# Design review: a minibinder for a chalcone isomerase family protein

The surface covered by the binder includes a projecting aromatic loop, a neighbouring helix with charged side chains, and a hydrophobic pocket between helices and strands. It belongs to a chalcone isomerase family protein from Pseudoalteromonas xiamenensis, and the sequence used may be a single domain. Every structure and binding effect described here came from computational prediction, not from laboratory measurement.

Target sequence: MHRFISLFIFFSICVVHSAKAHSTGYESFKPVAGETTYRYLFWDVYSAQLFTPTGQYNPEDPLALLLTYKMTLKGKDIAERSIKEMRLQGLKDKSKQVAWGNTLKTIFPDVGDGDVLLGQKNADGSTSFYYNNNQIGFIDDADFTSWFFNIWLGQKTSEPALRAELLGLEGNKK

Starting binder, 64 residues: LDDELEANLTPEERKLYRRKRARVLKKHAIDIEEMLRTMSPEEQEEKARELIFSDDGDDGVPLF

Predicted complex (target, then binder):
């Protein structure tokens, strides 16, 4: 009896994971601009593309930011960098820095060449995270969502050229 | 190498890229031509990670 119950549970879990792999929620979204490559000095780090329901960026609307990595990075290091980027934009609340940093370290995987991380801002202000089309995390905190996506899309981003490309501001829309 | 990397940059982007490059190379005493000649692609990537995650914290590098 217990062996058959465990088998059914494993089978159900596999089906649920397959369903999540088919739907990330952004497949009906439209690209805001073309895919762009982010480089650090001489190295391509990832390509990135922004999607929204309309194909236009509005800070109040849902969005999806899709990164396809071109180098190997540890998930812990990515999470720590996210918090540093928020600090560079003016996040002073140290308890948020610690709490969000610990949360992101539990969510973010190690990535390598060809791996995909997707951050999705939901209509209710929550954030969903996906790794290669599988959901890996969810943060129901609108303040987090605003600070997180402002890393790329905020007026104080550390990479204004990347922001301009993601938003198609220089005619790079496709 | 640098010509290819800069080919798609606006003049303002190129200025920022060159300033950042000069600062990092000077700070870490990096010889680009020696690095490219002596390091495999995997060794170069490891060097990139070391530079990105250095504790000097002067530049933003949005990773996700």

In the starting model, the binder's four helices gathered around target Tyr40, Leu41, Phe42 and Trp43. The fourth also lay along target Met71 to Leu73, and the C-terminal tail ran into the pocket.

## The helical body and the tail

The first variant changed binder Glu6 to Gln and Ile52 to Leu. Glu6, in helix 1, had no steady target contact, while Ile52, in helix 4, rested on target Tyr40 and made a backbone hydrogen bond to Arg81. Relative to the starting design, the pair was predicted to disfavor complex formation. Leu52 kept those contacts and added target Met71, but binder Tyr17 lost target Leu41 and binder Pro62 lost target Glu85. The different branching of leucine may have nudged the interface, though neither change was tested alone.

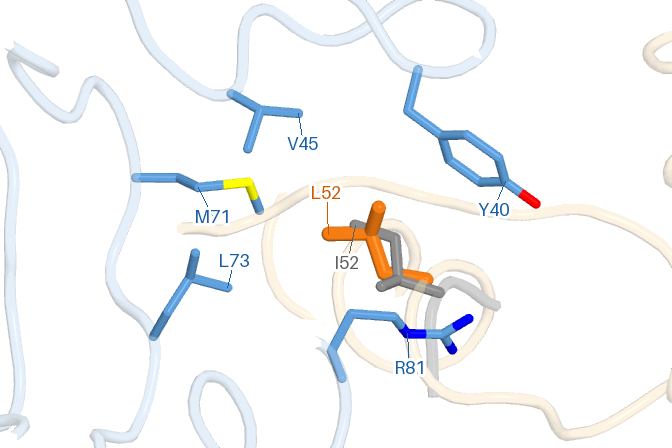
Binder Ile52 to Leu near target Tyr40, Met71 and Arg81, with the old side chain gray, the new one orange and target residues blue. The close-ups each come from a single predicted structure, whose polar contacts are dashed; some don't hold up in repeat predictions, and the text doesn't count them.

Binder Tyr17 to Glu, in helix 2, came with Lys47 to Leu, in helix 4. Tyr17 had leaned on target Leu41, and Lys47 had grazed target Trp43. Once both changes were made, the modelled interaction was about as strong as before, and the starting design was kept. Glu17 found no steady partner, whereas Leu47 settled against Trp43, so a hydrophobic gain may have offset a loss.

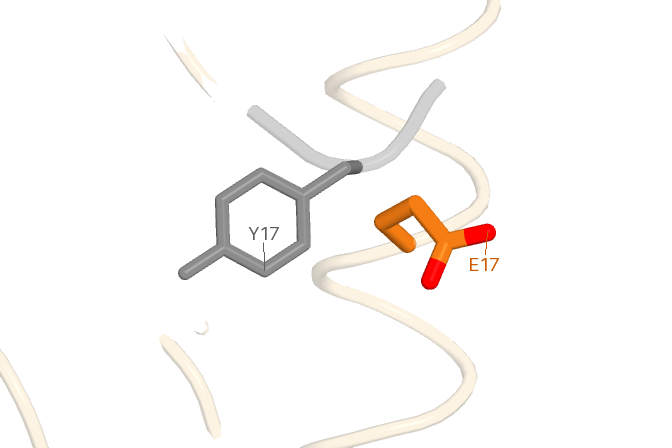
Binder Tyr17 to Glu, with the old binder laid onto the new pose and no target residue close enough to draw.

In the binder's tail, Pro62 was changed to Ala. The proline had nestled among target Tyr38, Glu85, Trp152 and Glu159, with a backbone hydrogen bond to Tyr46. The change appeared highly detrimental to predicted binding. Alanine retained only Trp152 and the hydrogen bond, and binder Leu63 lost target Leu73 and Ile78. The proline ring probably both filled this niche and stiffened the tail.

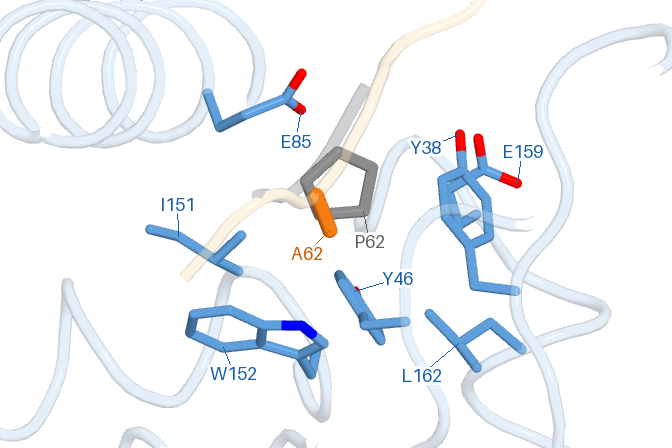
Binder Pro62 to Ala among target Tyr38, Tyr46, Glu85, Trp152 and Glu159.

The next variant changed binder Asp2 to Glu, in helix 1, and Asn8 to Asp, in the following loop. Neither original residue had a steady target contact. The computed verdict was improved binding, and this became the best design so far. Glu2 brushed target Phe42, Asp8 brushed target Lys173 and Lys174, and binder Tyr17 gained a hydrogen bond to the backbone of target Leu41. An acid near those lysines could have helped, but the two changes were not separated.

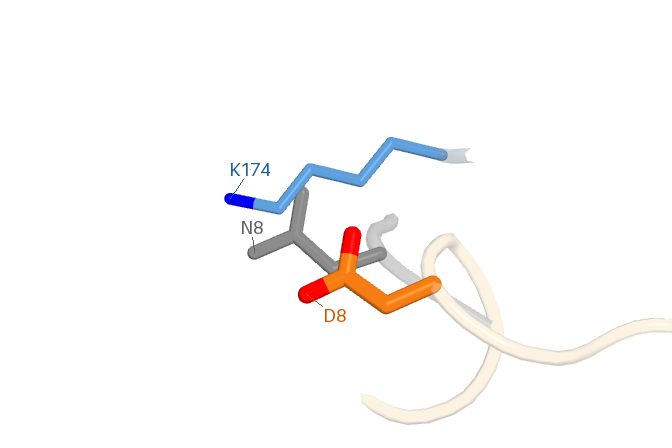
Binder Asn8 to Asp beside target Lys174.

Binder Phe64 to Ile altered the tail residue buried among target Leu67, Phe108, Leu117, Leu118, Gly119, Phe129, Phe148 and Trp152. Relative to the best design so far, it seemed to disfavor the modelled complex. Isoleucine reached only Leu67, Leu117, Phe148 and Trp152, and the backbone hydrogen bond to target Ser82 disappeared. The smaller side chain apparently underfilled a pocket suited to an aromatic ring.

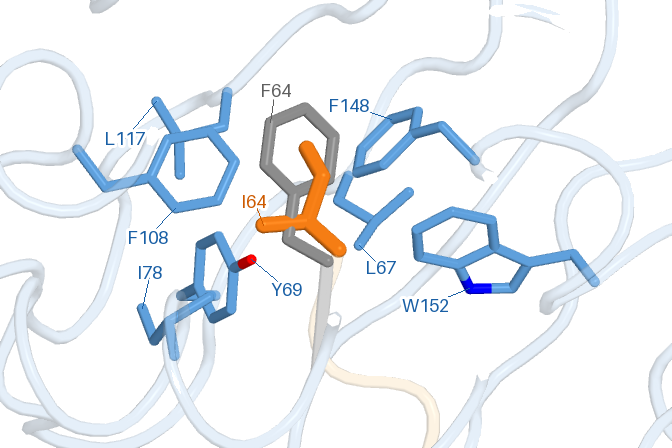
Binder Phe64 to Ile in the pocket of target Leu67, Phe108, Leu117, Phe148 and Trp152.

## Helices 2 to 4 and the loop before the tail

Binder Tyr17 to Gln was combined with Arg49 to Lys. Tyr17 had engaged target Leu41, while Arg49, in helix 4, lay along target Leu73 and hydrogen bonded to the backbone of Thr72. With these changes the predicted interaction was strengthened, and both were carried forward. Lys49 preserved the arginine's contacts, and Gln17 only grazed target Glu159. Binder Lys20 and Arg21 now pressed on Leu41, with Arg21 taking over the hydrogen bond to its backbone. Removing the ring may have made room for them, although the gain cannot be assigned to either change.

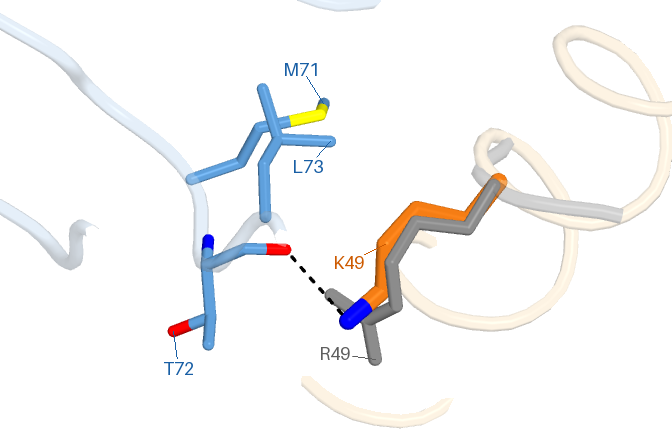
Binder Arg49 to Lys beside target Met71, Thr72 and Leu73.

Another pair was binder Phe53 to Val and Asp56 to Ala. Phe53, in helix 4, had covered target Leu73 and Asp77, and Asp56, in the loop beyond, had no steady partner. Together they appeared very harmful to predicted binding. Val53 kept Asp77 but lost Leu73, and Ala56 just reached target Lys84. The missing aromatic cover was a plausible cause.

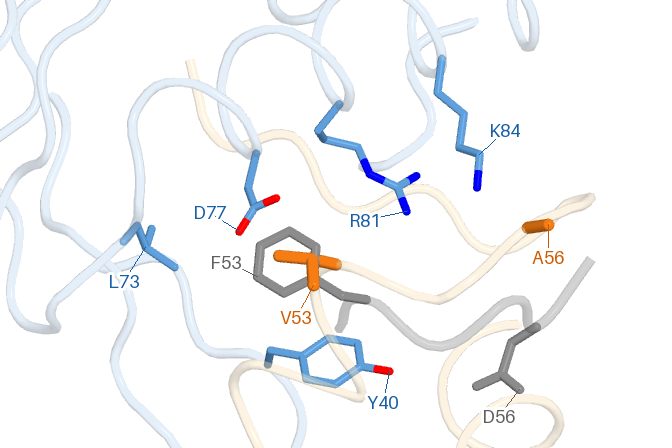
Binder Phe53 to Val and Asp56 to Ala near target Tyr40, Leu73, Asp77, Arg81 and Lys84.

Binder Phe53 to Val was then made alone, again replacing the ring over target Leu73 and Asp77. The computed verdict was greatly reduced binding, and the model could not place the binder with confidence. This change was therefore enough to do the damage, probably because valine was too short to cover Leu73.

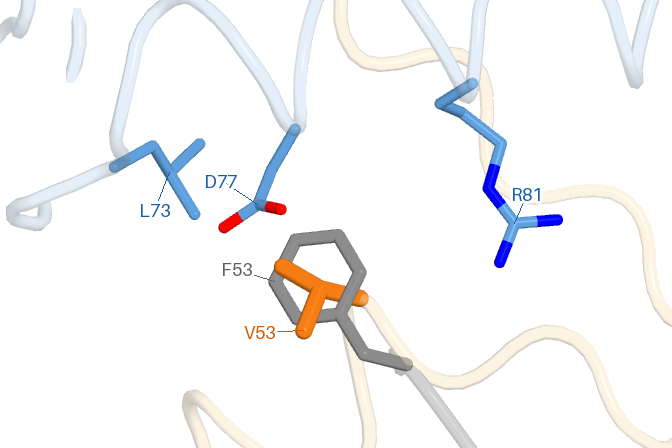
Binder Phe53 to Val near target Leu73, Asp77 and Arg81.

Binder Val24 to Arg, in helix 2, accompanied Gly57 to Phe, in the loop before the tail. Val24 had sat against target Leu41, and Gly57 had skimmed target Lys84. Compared with the best design so far, the pair was predicted to strongly disfavor complex formation. The pose shifted, leaving Arg24 without a steady contact and Phe57 only brushing target Tyr40. Either a charge at a hydrophobic contact or a bulky residue in a flexible loop could have been responsible.

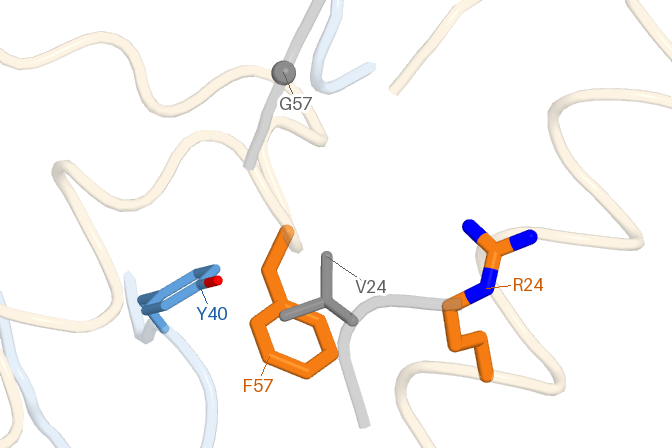
Binder Val24 to Arg and Gly57 to Phe near target Tyr40, with the old binder laid onto the new pose.

Binder Asp56, which lacked a steady partner, was next changed to Ala by itself. The modelled interaction stayed at about the same level, and the change was not kept. Ala56 made a backbone hydrogen bond to target Tyr40 without evident benefit. The acid seemed dispensable, which supported Phe53 to Val as the cause of the earlier pair's loss.

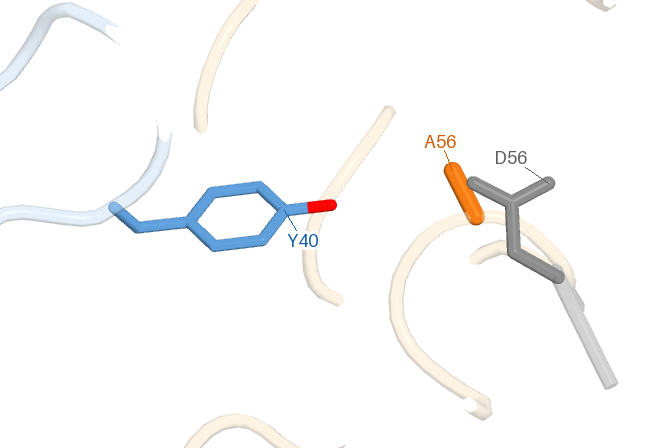
Binder Asp56 to Ala near target Tyr40.

Binder Thr38 to Ser trimmed a helix 3 residue with no steady target contact. It appeared severely detrimental to predicted binding. Ser38 had no partner either, yet binder Leu5, Glu13 and Lys20 lost target Phe42, Ala161 and Leu41, respectively. Local contacts did not explain this, though the helices may have rearranged.

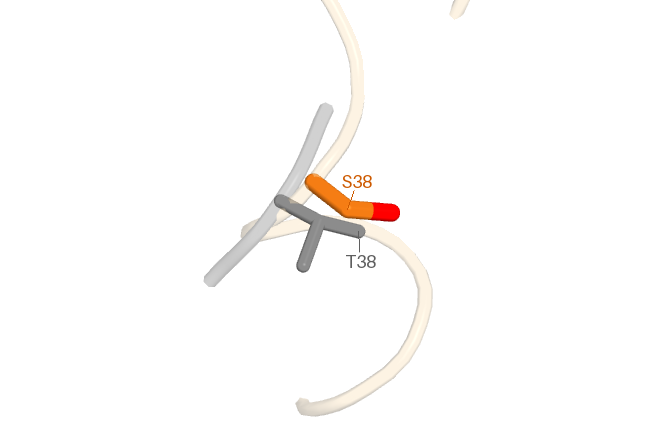
Binder Thr38 to Ser, with no target residue close enough to draw.

Binder Lys49 to Gly removed the side chain that lay along target Leu73 and bonded to the Thr72 backbone. The predicted verdict was much weaker binding, with no reliable placement of the binder. Arginine and lysine both offered a long aliphatic stem and a hydrogen bond donor at its tip. Glycine offered neither and may also have loosened helix 4.

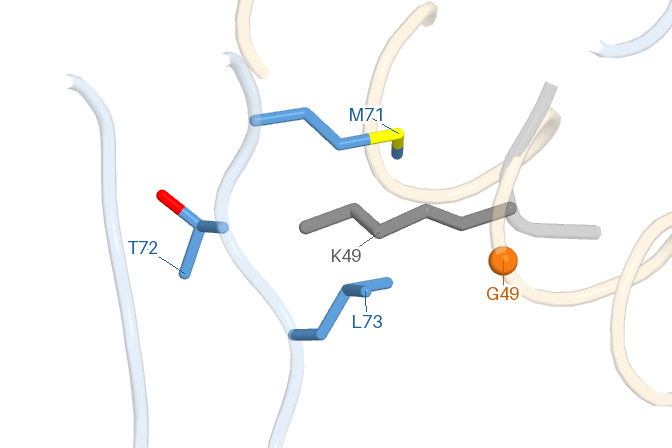
Binder Lys49 to Gly near target Met71, Thr72 and Leu73.

## The pocket entrance, the aromatic loop and the binder's N-terminal end

In the tail, binder Leu63 was changed to Phe. The leucine had fitted against target Leu73, Ile78 and Arg81, with a backbone hydrogen bond to Tyr69. Against the best design so far, the change seemed to heavily disfavor the modelled complex. Phe63 added target Val45, but its backbone bond switched from Tyr69 to Ser82, which binder Phe64 then lost. The larger ring probably pushed the tail out of register.

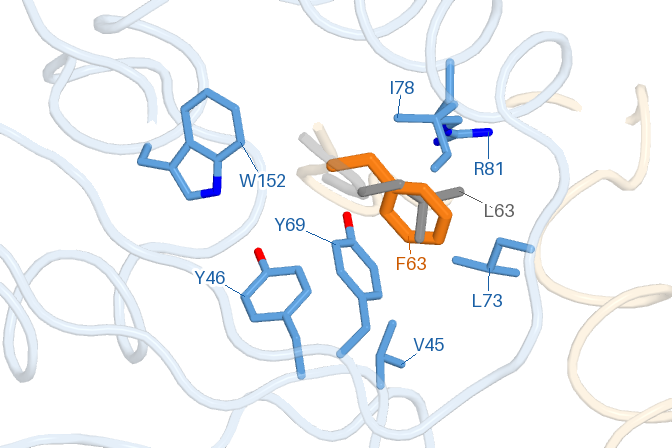
Binder Leu63 to Phe among target Val45, Tyr69, Leu73, Ile78 and Arg81.

Binder Leu5 to Tyr was paired with Val24 to Thr. Leu5, in helix 1, had rested on target Arg39 and Phe42, and Val24 on target Leu41. Once both were made, the predicted interaction was badly undermined. Neither new residue held a steady contact, and the salt bridge from binder Lys20 to target Glu159 was lost. Added polarity may have suited this hydrophobic loop poorly, but the effect of each change remained unknown.

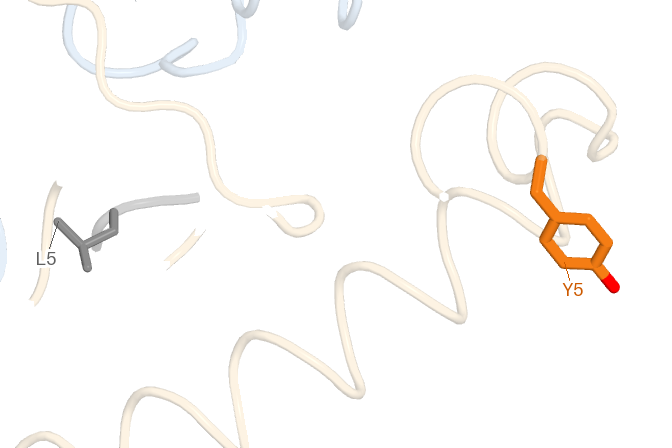
Binder Leu5 to Tyr, with the old binder laid onto the new pose and no target residue close enough to draw.

Binder Leu51 to Trp enlarged a helix 4 residue that lay against target Trp43. It appeared strongly detrimental to computed binding. Trp51 touched both Trp43 and Leu41, but binder Lys20 lost Leu41, Arg21 lost its hydrogen bond there, and Leu5 left target Phe42. The indole probably crowded the loop away from its other partners.

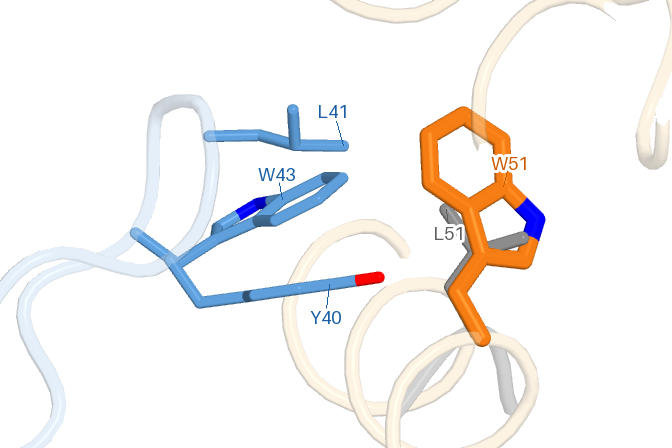
Binder Leu51 to Trp beside target Tyr40, Leu41 and Trp43.

Binder Glu6 to Asp shortened a helix 1 side chain with no steady target contact. The verdict was improved predicted binding, making this the best design so far. Asp6 also had no steady partner, so the contacts did not explain the gain.

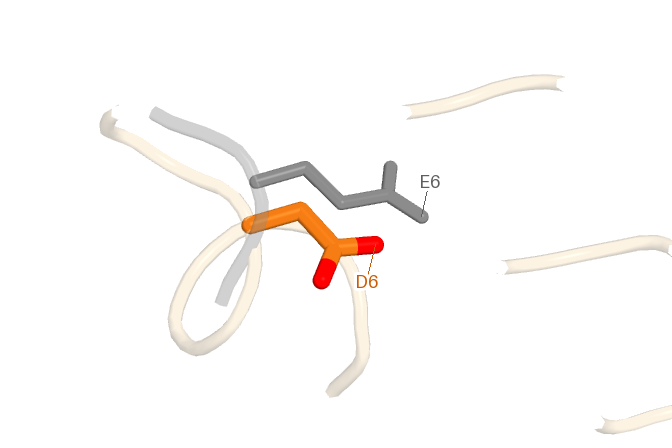
Binder Glu6 to Asp, with no target residue close enough to draw.

Binder Asp56 to Phe came with Leu63 to Val. Asp56 had no steady partner, while Leu63 had met target Tyr69, Leu73, Ile78 and Arg81. Relative to the best design so far, the pair was expected to sharply disfavor complex formation. Phe56 found no lasting contact, and Val63 lost Leu73 while keeping the rest. Valine may have been too small where phenylalanine had been too large, although Phe56 could have contributed.

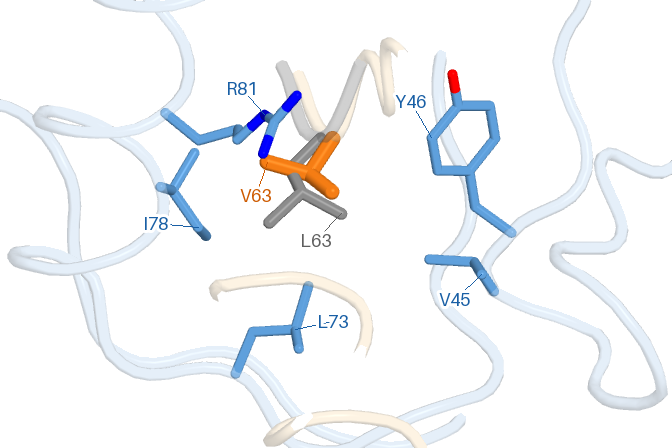
Binder Leu63 to Val among target Val45, Leu73, Ile78 and Arg81.

Binder Asp8 to Arg reversed the charge of the loop residue that had grazed target Lys174. With this change, the modelled interaction was greatly weakened. Arg8 lay against target Glu165 and formed a backbone hydrogen bond with Gly171, while binder Leu5 lost its hydrogen bond to target Arg39, and Lys20 and Arg21 lost contacts with target Leu41. The new attachment may have drawn this end of the binder away from the aromatic loop.

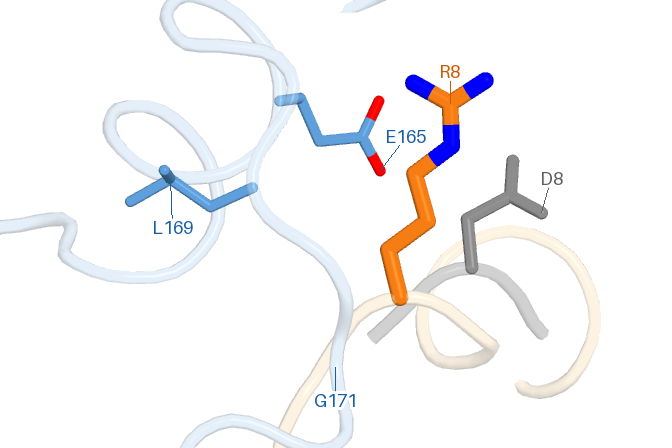
Binder Asp8 to Arg near target Glu165, Leu169 and Gly171, with the old binder laid onto the new pose.

## What this target wants from a binder

The best design overall carried Asp2 to Glu, Glu6 to Asp, Asn8 to Asp, Tyr17 to Gln and Arg49 to Lys. It was predicted to bind far better than the start, with a confidently modelled interface.

Final binder: LEDELDADLTPEERKLQRRKRARVLKKHAIDIEEMLRTMSPEEQEEKAKELIFSDDGDDGVPLF

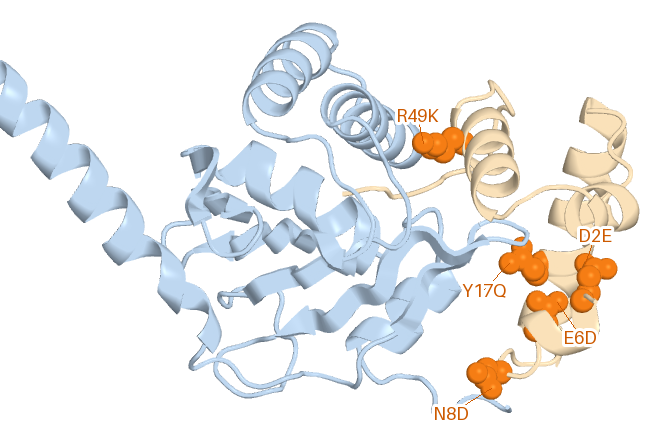
The whole final complex, with the target pale blue, the binder pale orange and side chains that differ from the start as orange spheres.

The predictions favored a closely fitted binder tail: proline at 62 against target Tyr38 and Trp152, leucine at 63 against target Leu73 and Ile78, and an aromatic ring at 64 filling the pocket. On binder helix 4, they favored phenylalanine at 53 over target Leu73, a long hydrogen bond donor at 49 for the target's Thr72 backbone, and leucine over tryptophan at 51.

Around target Leu41 and Phe42, the models favored keeping binder Lys20 and Arg21 in contact and, on evidence from paired changes only, hydrophobic Leu5 and Val24. Binder position 17 did not need a ring, 56 tolerated alanine, and 8 fared better with aspartate than arginine.

The predictions argued against shrinking the anchoring side chains, or adding bulk that gained a local contact while displacing others. Positions without steady target contacts also deserved care, since small changes at binder 6 and 38 moved predicted binding in opposite directions.